# Editing a nanobody against a phage DnaA-like protein

A tryptophan, sitting in a helix among greasy and charged side chains, is the landmark of the site considered here. The target is a DnaA C-terminal domain-containing protein from Caudoviricetes, and the binder is a nanobody. Every structure and verdict below is a computed prediction, not a measurement.

Target sequence: MNCQKLKNDFINMKDKTLKEVCDILRKYDMNWEISLSYFVAGLFGVDRADMLSKDRSKDIVYARWFYWYVLREVCKKDYETIAQEVSIDDAIFVTSSIYQGISNMQELISSNSFYRDKWMIVKSMVSLKKPA

Starting nanobody: QVQLVESGGGSVQAGGSLRLSCAASGSNTNFLLAAWFRQAPGKGREGVAVIGVPPMYTDAVKGRFTISQDNAKNTLYLQMNSLKPEDTAMYYCAAEGDGTTTSGNGEFSFFDYWGQGTQVTVSS

Predicted complex (target, then binder):
């Protein structure tokens, strides 16, 4: 798989319809959990590597919290497991930070249509994508 | 407590059409997510269509099936056109609650409420 082509297809996902997003994900036939990190980064229009880093830019931080929220709610991982799995190289996240980020995102989803609509997109895609 | 009741199933020749209905009744009908699933004999239950913004479909039915909701949002529909024998299955509607109940099984699922199913049989 060409890494630059993959990155280019995901860069502008925030401007895509749900159908277009699902078509891109099917095209790459990726592991579902790996696909979620690319999907969330694309959904928020951020670089996946930045989202997984300790970058403190507002847009990056909100995408990161949303990704953790998806890991919690879709993959049913507990906070310690999430902290261990998303701590890669020099980017270390402690369990309390995971809990706080997920809690903040839950509040945003419940009060803000921008995040609620993105969560609906994730739920819809996961519901159709995850056949036995 | 919500009850979902499917109707509109039946037997049809290939190329024909059917319209499935899913009537919701009970004390809480504010659905966050609603969908149609199907299960063919000897196979696992699979998603077909999800109400969303916009609606989503599996590749197998895209362009042939249309999911929609009633104005009152108490009835979910599946318009099935250009039916094929491989569409033969028991069709189920499913709904997520209003956020007061988490998914209950050990497998990932957003859908707390399920109908009993309606059979669709498409002959060659």
């Amino acid at each position: 798989m060409n890494c630059q082509k993959l990155k280019n297809d995901f860069i502008n996902m925030k401007d895509k319809t749900l159908k277009e997003v699902c078509d891109i994900l099917r095209k790459y036939d990726m592991n579902w959990e790996i696909s979620l990190s690319y999907f969330v980064a694309g959904l928020f229009g951020v670089d996946r590597a930045d989202m997984l880093s300790k970058d403190r830019s507002k847009d990056i931080v909100y995408a990161r919290w949303f990704y953790w929220y998806v890991l919690r709610e879709v993959c049913k991982k507990d906070y310690e497991t999430i902290a261990q799995e998303v701590s890669i190289d020099d980017a270390i996240f402690v369990t309390s930070s995971i809990y706080q980020g997920i809690s903040n995102m839950q509040e945003l989803i419940s009060s803000n249509s921008f995040y609620r609509d993105k969560w609906m997109i994730v739920k819809s895609m996961v519901s159709l994508k995850k056949p036995a | 407590q919500v009850q979902l009741v499917e109707s509109g199933g039946g037997s049809v020749q290939a190329g024909g059409s059917l319209r499935l209905s899913c009537a919701a009744s009970g004390s809480n009908t504010n659905f966050l997510l609603a969908a149609w699933f199907r299960q063919a004999p000897g196979k696992g239950r699979e998603g077909v269509a999800v109400i969303g913004v916009p609606p989503m479909y599996t590749d197998a039915v895209k362009g042939r099936f249309t999911i929609s909701q009633d104005n009152a949002k108490n009835t979910l529909y599946l318009q099935m056109n250009s039916l094929k024998p491989e569409d033969t299955a028991m069709y189920y509607c499913a709904a997520e609650g209003d956020g007061t109940t988490t998914s209950g099984n050990g497998e990932f699922s957003f859908f707390d409420y399920w109908g009993q199913g309606t059979q669709v049989t498409v002959s060659s």

Numbering runs sequentially along each chain, without an antibody scheme. Each variant edits the parent, meaning the best binder so far. The starting nanobody has no reliably predicted position on the target.

Variant 1. If the binder is given Tyr57 to Arg and Asp59 to Leu in CDR2, plus Phe108 to Trp in CDR3, it is predicted to bind worse. The edits add positive charge and bulk, but neither design docks convincingly, so contacts cannot explain the drop.

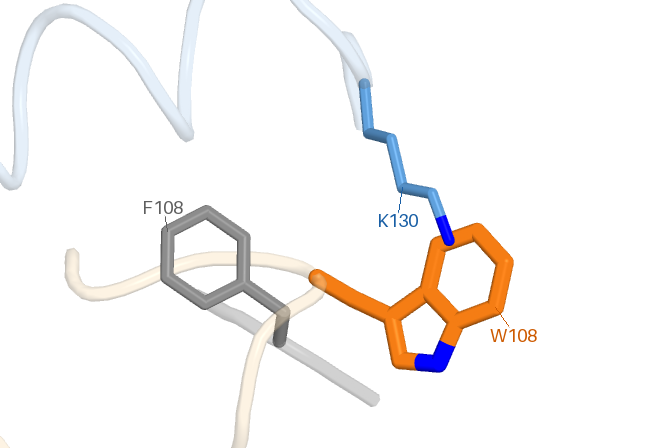
Phe108 to Trp is shown near target Lys130, with old side chains gray, new ones orange and target residues blue. In every panel, a dashed line is a polar contact in that particular model; the text goes by what most predictions agree on, which may be fewer bonds.

Variant 2. Making Glu107 to His, Phe108 to Asp, Phe110 to Trp and Phe111 to Thr within CDR3 is predicted to disfavor binding. Two aromatic rings give way to small polar groups, though the placement remains too uncertain to interpret.

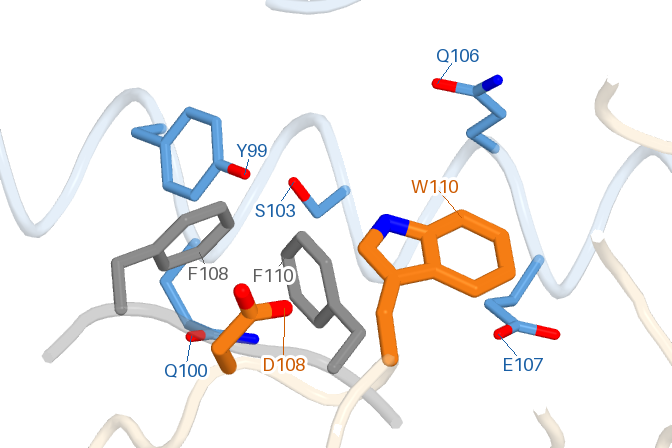
Phe110 to Trp and Phe108 to Asp are shown with target Tyr99, Gln100, Ser103, Gln106 and Glu107.

Variant 3. For this binder, Tyr57 to Trp in CDR2 with Phe108 to Tyr and Phe111 to Trp in CDR3 is expected to hinder binding. Larger aromatics offer more surface to bury, yet no dependable interface emerges.

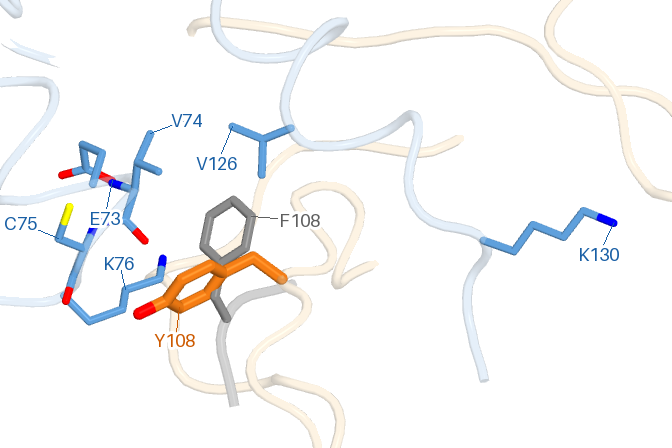
Phe108 to Tyr is shown with target Glu73, Val74, Lys76, Val126 and Lys130.

Variant 4. Given Leu33 to Gln in CDR1, Gly52 to Leu and Pro54 to Ser in CDR2, and Phe110 to Pro in CDR3, the binder is predicted to bind worse. Glycine and proline edits can reshape loops, but with docking unresolved the cause is unknown. The starting design stays the parent.

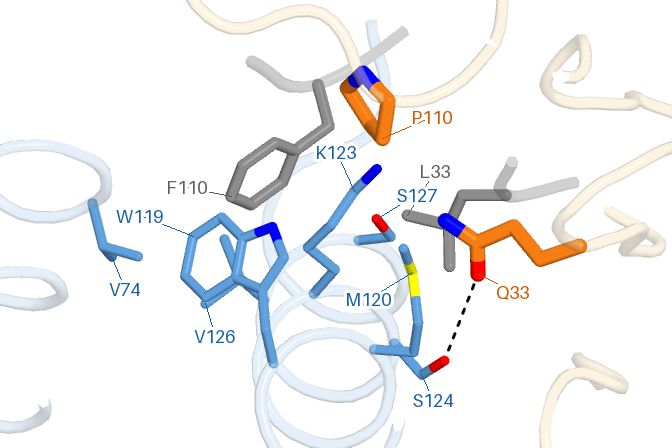
Phe110 to Pro and Leu33 to Gln are shown with target Trp119, Met120, Lys123 and Val126.

Variant 5. Combining Leu32 to Asn in CDR1, Thr58 to Ala in CDR2, and Gly97 to Ser and Asn105 to Asp in CDR3 is predicted to favor binding. A credible complex now appears, with Asn32 against target Met120 and Ala58 grazing target Leu128. Ser97 and Asp105 have no consistent partner, and no single edit can take the credit. All four carry forward.

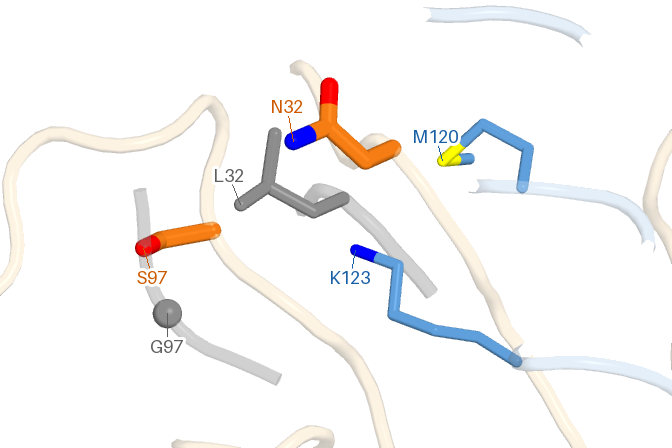
Leu32 to Asn and Gly97 to Ser are shown with target Met120 and Lys123.

Variant 6. For this binder, Leu33 to Thr, Asp59 to Asn, Glu96 to Gly and Gly106 to Ser, spanning all three CDRs, are expected to hinder binding greatly. In the parent, Leu33 rests on target Met120 and Lys123, while Asp59 and Glu96 form salt bridges with target Arg26 and Lys123, respectively. Gly106 has no regular contact. Removing both acids and shrinking the leucine plausibly explains why the variant no longer docks reliably.

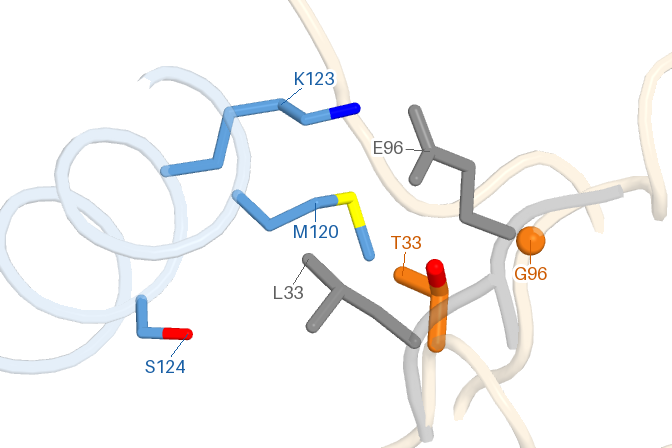
Leu33 to Thr and Glu96 to Gly are overlaid on the parent's pose, with target Met120, Lys123 and Ser124.

Variant 7. If the binder is given Val50 to His in CDR2, plus Asp105 to His, Glu107 to Phe and Phe108 to Gln in CDR3, it is expected to bind far worse. Of these positions, only Val50 steadily touches the target, at Ser124 and Leu128. A larger, polar ring may not fit there, and the placement becomes uncertain.

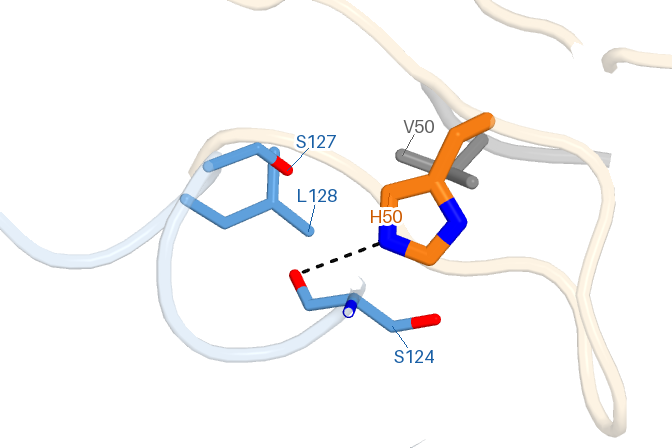
Val50 to His is shown with target Ser124, Ser127 and Leu128.

Variant 8. Making Ala58 to Gly in CDR2 with Asp105 to Asn and Phe111 to Ala in CDR3 is predicted to disfavor binding strongly. Ala58 only brushes target Leu128 and Asp105 has no partner, but Phe111 lies against target Ser127. Losing that ring is a plausible reason the docking falls apart.

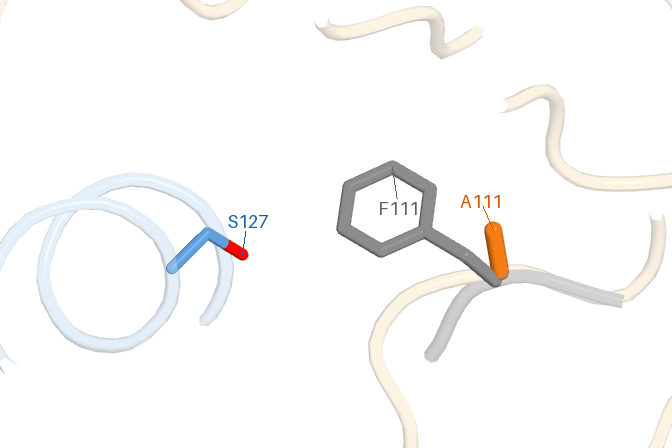
Phe111 to Ala is overlaid on the parent's pose beside target Ser127.

Variant 9. For this binder, Phe108 to Tyr and Phe111 to Tyr in CDR3 are expected to help binding. Position 108, previously unengaged, now meets target Ser127, and Tyr111 keeps its packing on that serine while adding a hydrogen bond. Tyrosine seems suited to a small polar partner, offering both ring and hydroxyl. Elsewhere, binder Glu46 reaches target Pro131 and binder Glu107 pairs with target Lys129, while binder Lys62 loses its salt bridge to target Asp23. This becomes the parent.

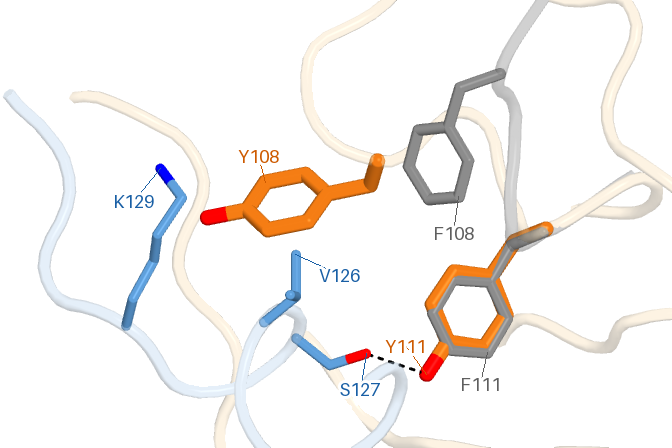
Phe108 to Tyr and Phe111 to Tyr are shown with target Val126, Ser127 and Lys129.

Variant 10. Given Pro54 to Ile in CDR2, plus Ser103 to Thr and Glu107 to Pro in CDR3, the binder is predicted to bind better. Two formerly idle positions engage: Ile54 meets target Cys22 and Thr103 grazes target Lys76. Pro107 trades the salt bridge with target Lys129 for packing on target Ser127, which Tyr108 leaves. Binder Val53 also settles onto target Asp117, Met120 and Ile121, so added packing may outweigh the lost charge pair. These edits are kept.

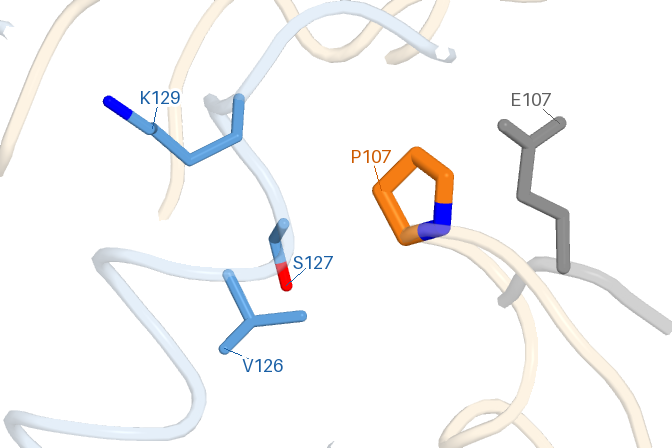
Glu107 to Pro is shown with target Val126, Ser127 and Lys129.

Variant 11. Combining Asn32 to Lys in CDR1, Val50 to Leu in CDR2, and Thr101 to Ile and Tyr111 to Leu in CDR3 is predicted to disfavor binding strongly. No trustworthy complex remains. The parent's Asn32 only skims target Met120, and its Thr101 skims target Glu73 and Gln106. Likelier causes are the loss of Tyr111's ring and hydrogen bond at target Ser127, or crowding where Val50 meets target Ser124 and Leu128.

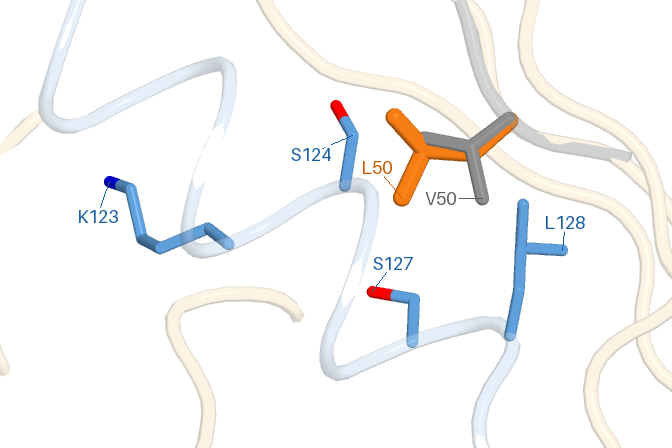
Val50 to Leu is overlaid on the parent's pose, with target Ser124, Ser127 and Leu128.

Variant 12. For this binder, Thr29 to Ser in CDR1 with Asp98 to Ala and Phe110 to Tyr in CDR3 is expected to help binding. Positions 29 and 98 make no stable contact before or after. The ring at 110 stays on target Lys123 and Val126 but leaves target Trp119. The gain may be indirect: binder Thr102 exchanges a hydrogen bond to target Lys76 for two to target Lys123, one through backbone, and binder Asp105 forms a salt bridge with that Lys76. This is the new parent.

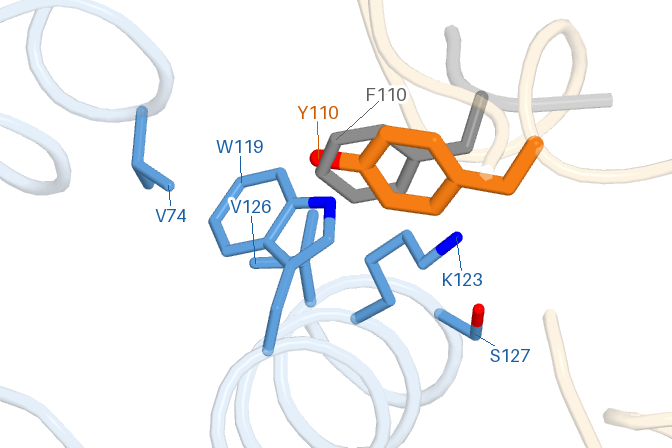
Phe110 to Tyr is shown with target Trp119, Lys123 and Val126.

Variant 13. If the binder is given Leu33 to Ile in CDR1, plus Met56 to Gln and Ala58 to Met in CDR2, it is predicted to bind far worse. Ile33 keeps target Met120 but loses target Lys123, as does binder Thr102. Met56 packs against target Arg26, Ser124 and Met125, whereas polar Gln56 only brushes these and their neighbors. Position 58 still just grazes target Leu128. Looser packing probably contributes.

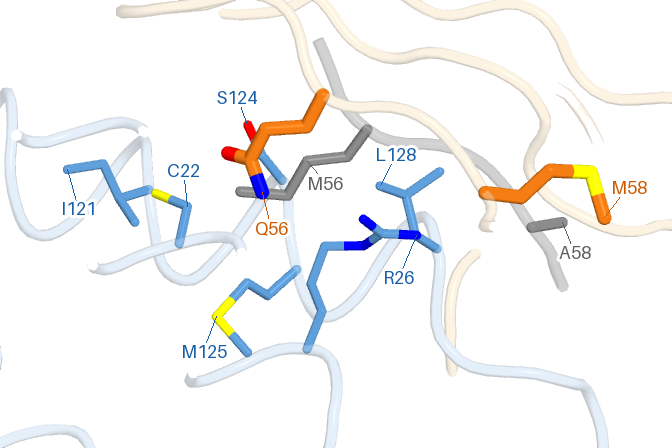
Met56 to Gln and Ala58 to Met are shown with target Arg26, Ser124, Met125 and Leu128.

Variant 14. Making Gly52 to Ser in CDR2 and Pro107 to Val in CDR3 is predicted to disfavor binding. Where Gly52 skims target Met120, Ser52 hydrogen-bonds to target Ser124, and Val107 preserves proline's contacts with target Val126 and Ser127. However, binder Val53 loses target Met120 and binder Thr102 loses its bonds to target Lys123. A local gain can apparently cost more elsewhere.

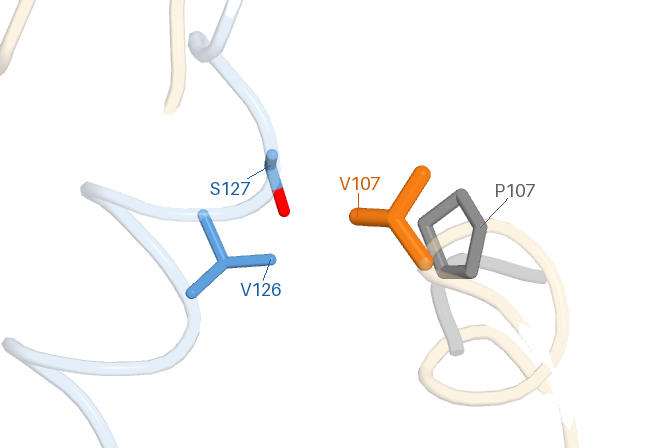
Pro107 to Val is shown with target Val126 and Ser127.

Variant 15. For this binder, Ile54 to Val in CDR2 with Thr100 to Arg and Tyr111 to Lys in CDR3 is expected to hinder binding greatly. Positions 54 and 100, both unengaged in this parent, now graze target Cys22 and Lys123, respectively. Lys111 abandons target Ser127, the binder shifts, and its Glu46 and Thr102 lose their holds on target Pro131 and Lys123. The added positive charges may sit poorly near the target's lysines.

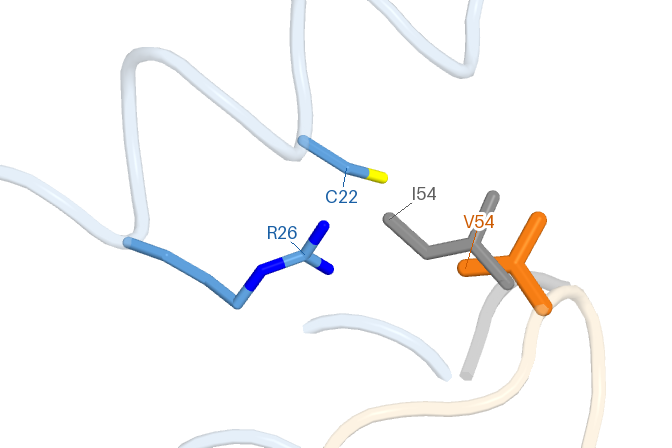
Ile54 to Val is shown with target Cys22 and Arg26.

Variant 16. Given Leu33 to Asp in CDR1, Val53 to Tyr in CDR2 and Asp105 to Glu in CDR3, the binder is expected to bind far worse. Docking again becomes unreliable. Leu33 and Val53 both cover target Met120, a greasy surface that probably suits neither a charge nor much extra bulk. Glu105 keeps the charge that pairs with target Lys76, but changes its reach.

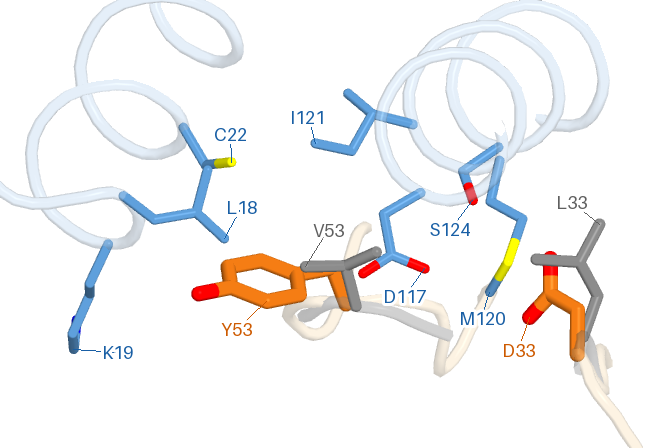
Val53 to Tyr and Leu33 to Asp are overlaid on the parent's pose, with target Asp117, Met120 and Ile121.

Variant 17. Combining Ile54 to Gln in CDR2 with Pro107 to Glu, Tyr110 to Phe and Tyr111 to Phe in CDR3 is predicted to disfavor binding strongly. Gln54 brushes target Leu18, Phe110 regains target Trp119, and binder Tyr108 reaches target Val126. But Glu107 gives up proline's packing, and Phe111, lacking a hydroxyl, only grazes target Ser127. Binder Asn32 also loses target Met120, and binder Thr102 loses target Lys123. Together these losses plausibly outweigh the gains.

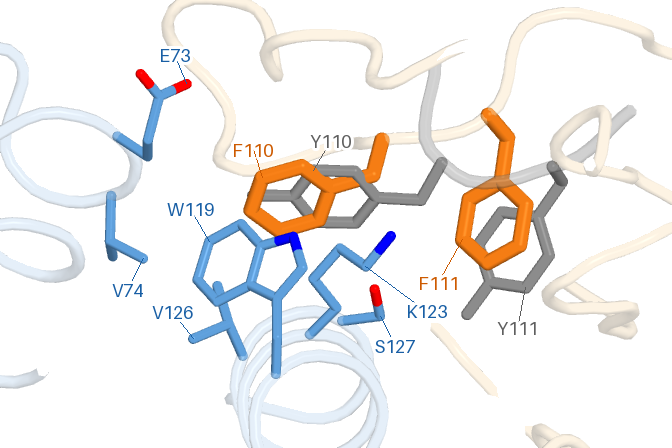
Tyr110 to Phe and Tyr111 to Phe are shown with target Trp119, Lys123, Val126 and Ser127.

The best design is variant 12, which accumulates the edits of variants 5, 9, 10 and 12. It is predicted to bind far better than the start, although its modelled interface is only moderately certain.

Final nanobody: QVQLVESGGGSVQAGGSLRLSCAASGSNSNFNLAAWFRQAPGKGREGVAVIGVIPMYADAVKGRFTISQDNAKNTLYLQMNSLKPEDTAMYYCAAESAGTTTTGDGPYSYYDYWGQGTQVTVSS

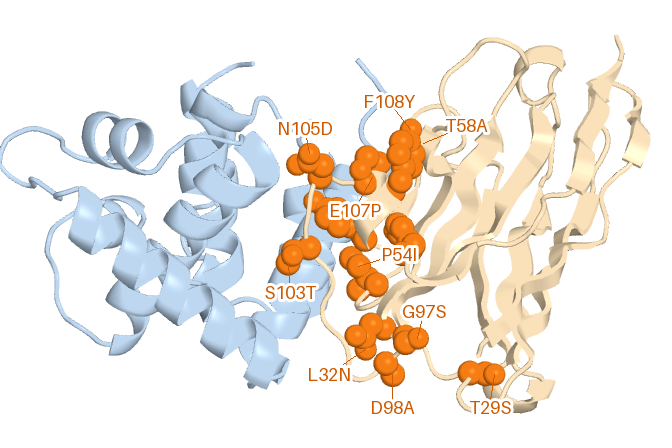
The final complex shows the target in pale blue, the binder in pale orange and the changed side chains as orange spheres.

The predictions favor a binder that covers the target helix from Asp117 to Leu128 with closely fitted, mostly nonpolar side chains. Binder Leu33 and Val53, joined by Asn32, cover target Met120, while binder Val50 and Met56 flank target Ser124. In CDR3, Pro107 and Tyr110 lie on target Val126, and Tyr111 gives target Ser127 both a ring and a hydrogen bond.

Polar partners are favored at the target's lysines: binder Glu96 and Thr102 for Lys123, and binder Asp105 for Lys76. Binder Thr102 and Thr103 also engage the landmark, target Trp119.

The predictions argue against replacing binder Leu33, enlarging Val50 or Val53, making Met56 polar, removing the ring at 111, or disturbing Thr102's hydrogen bonds. Because every variant combines edits, these preferences are inferences rather than isolated effects.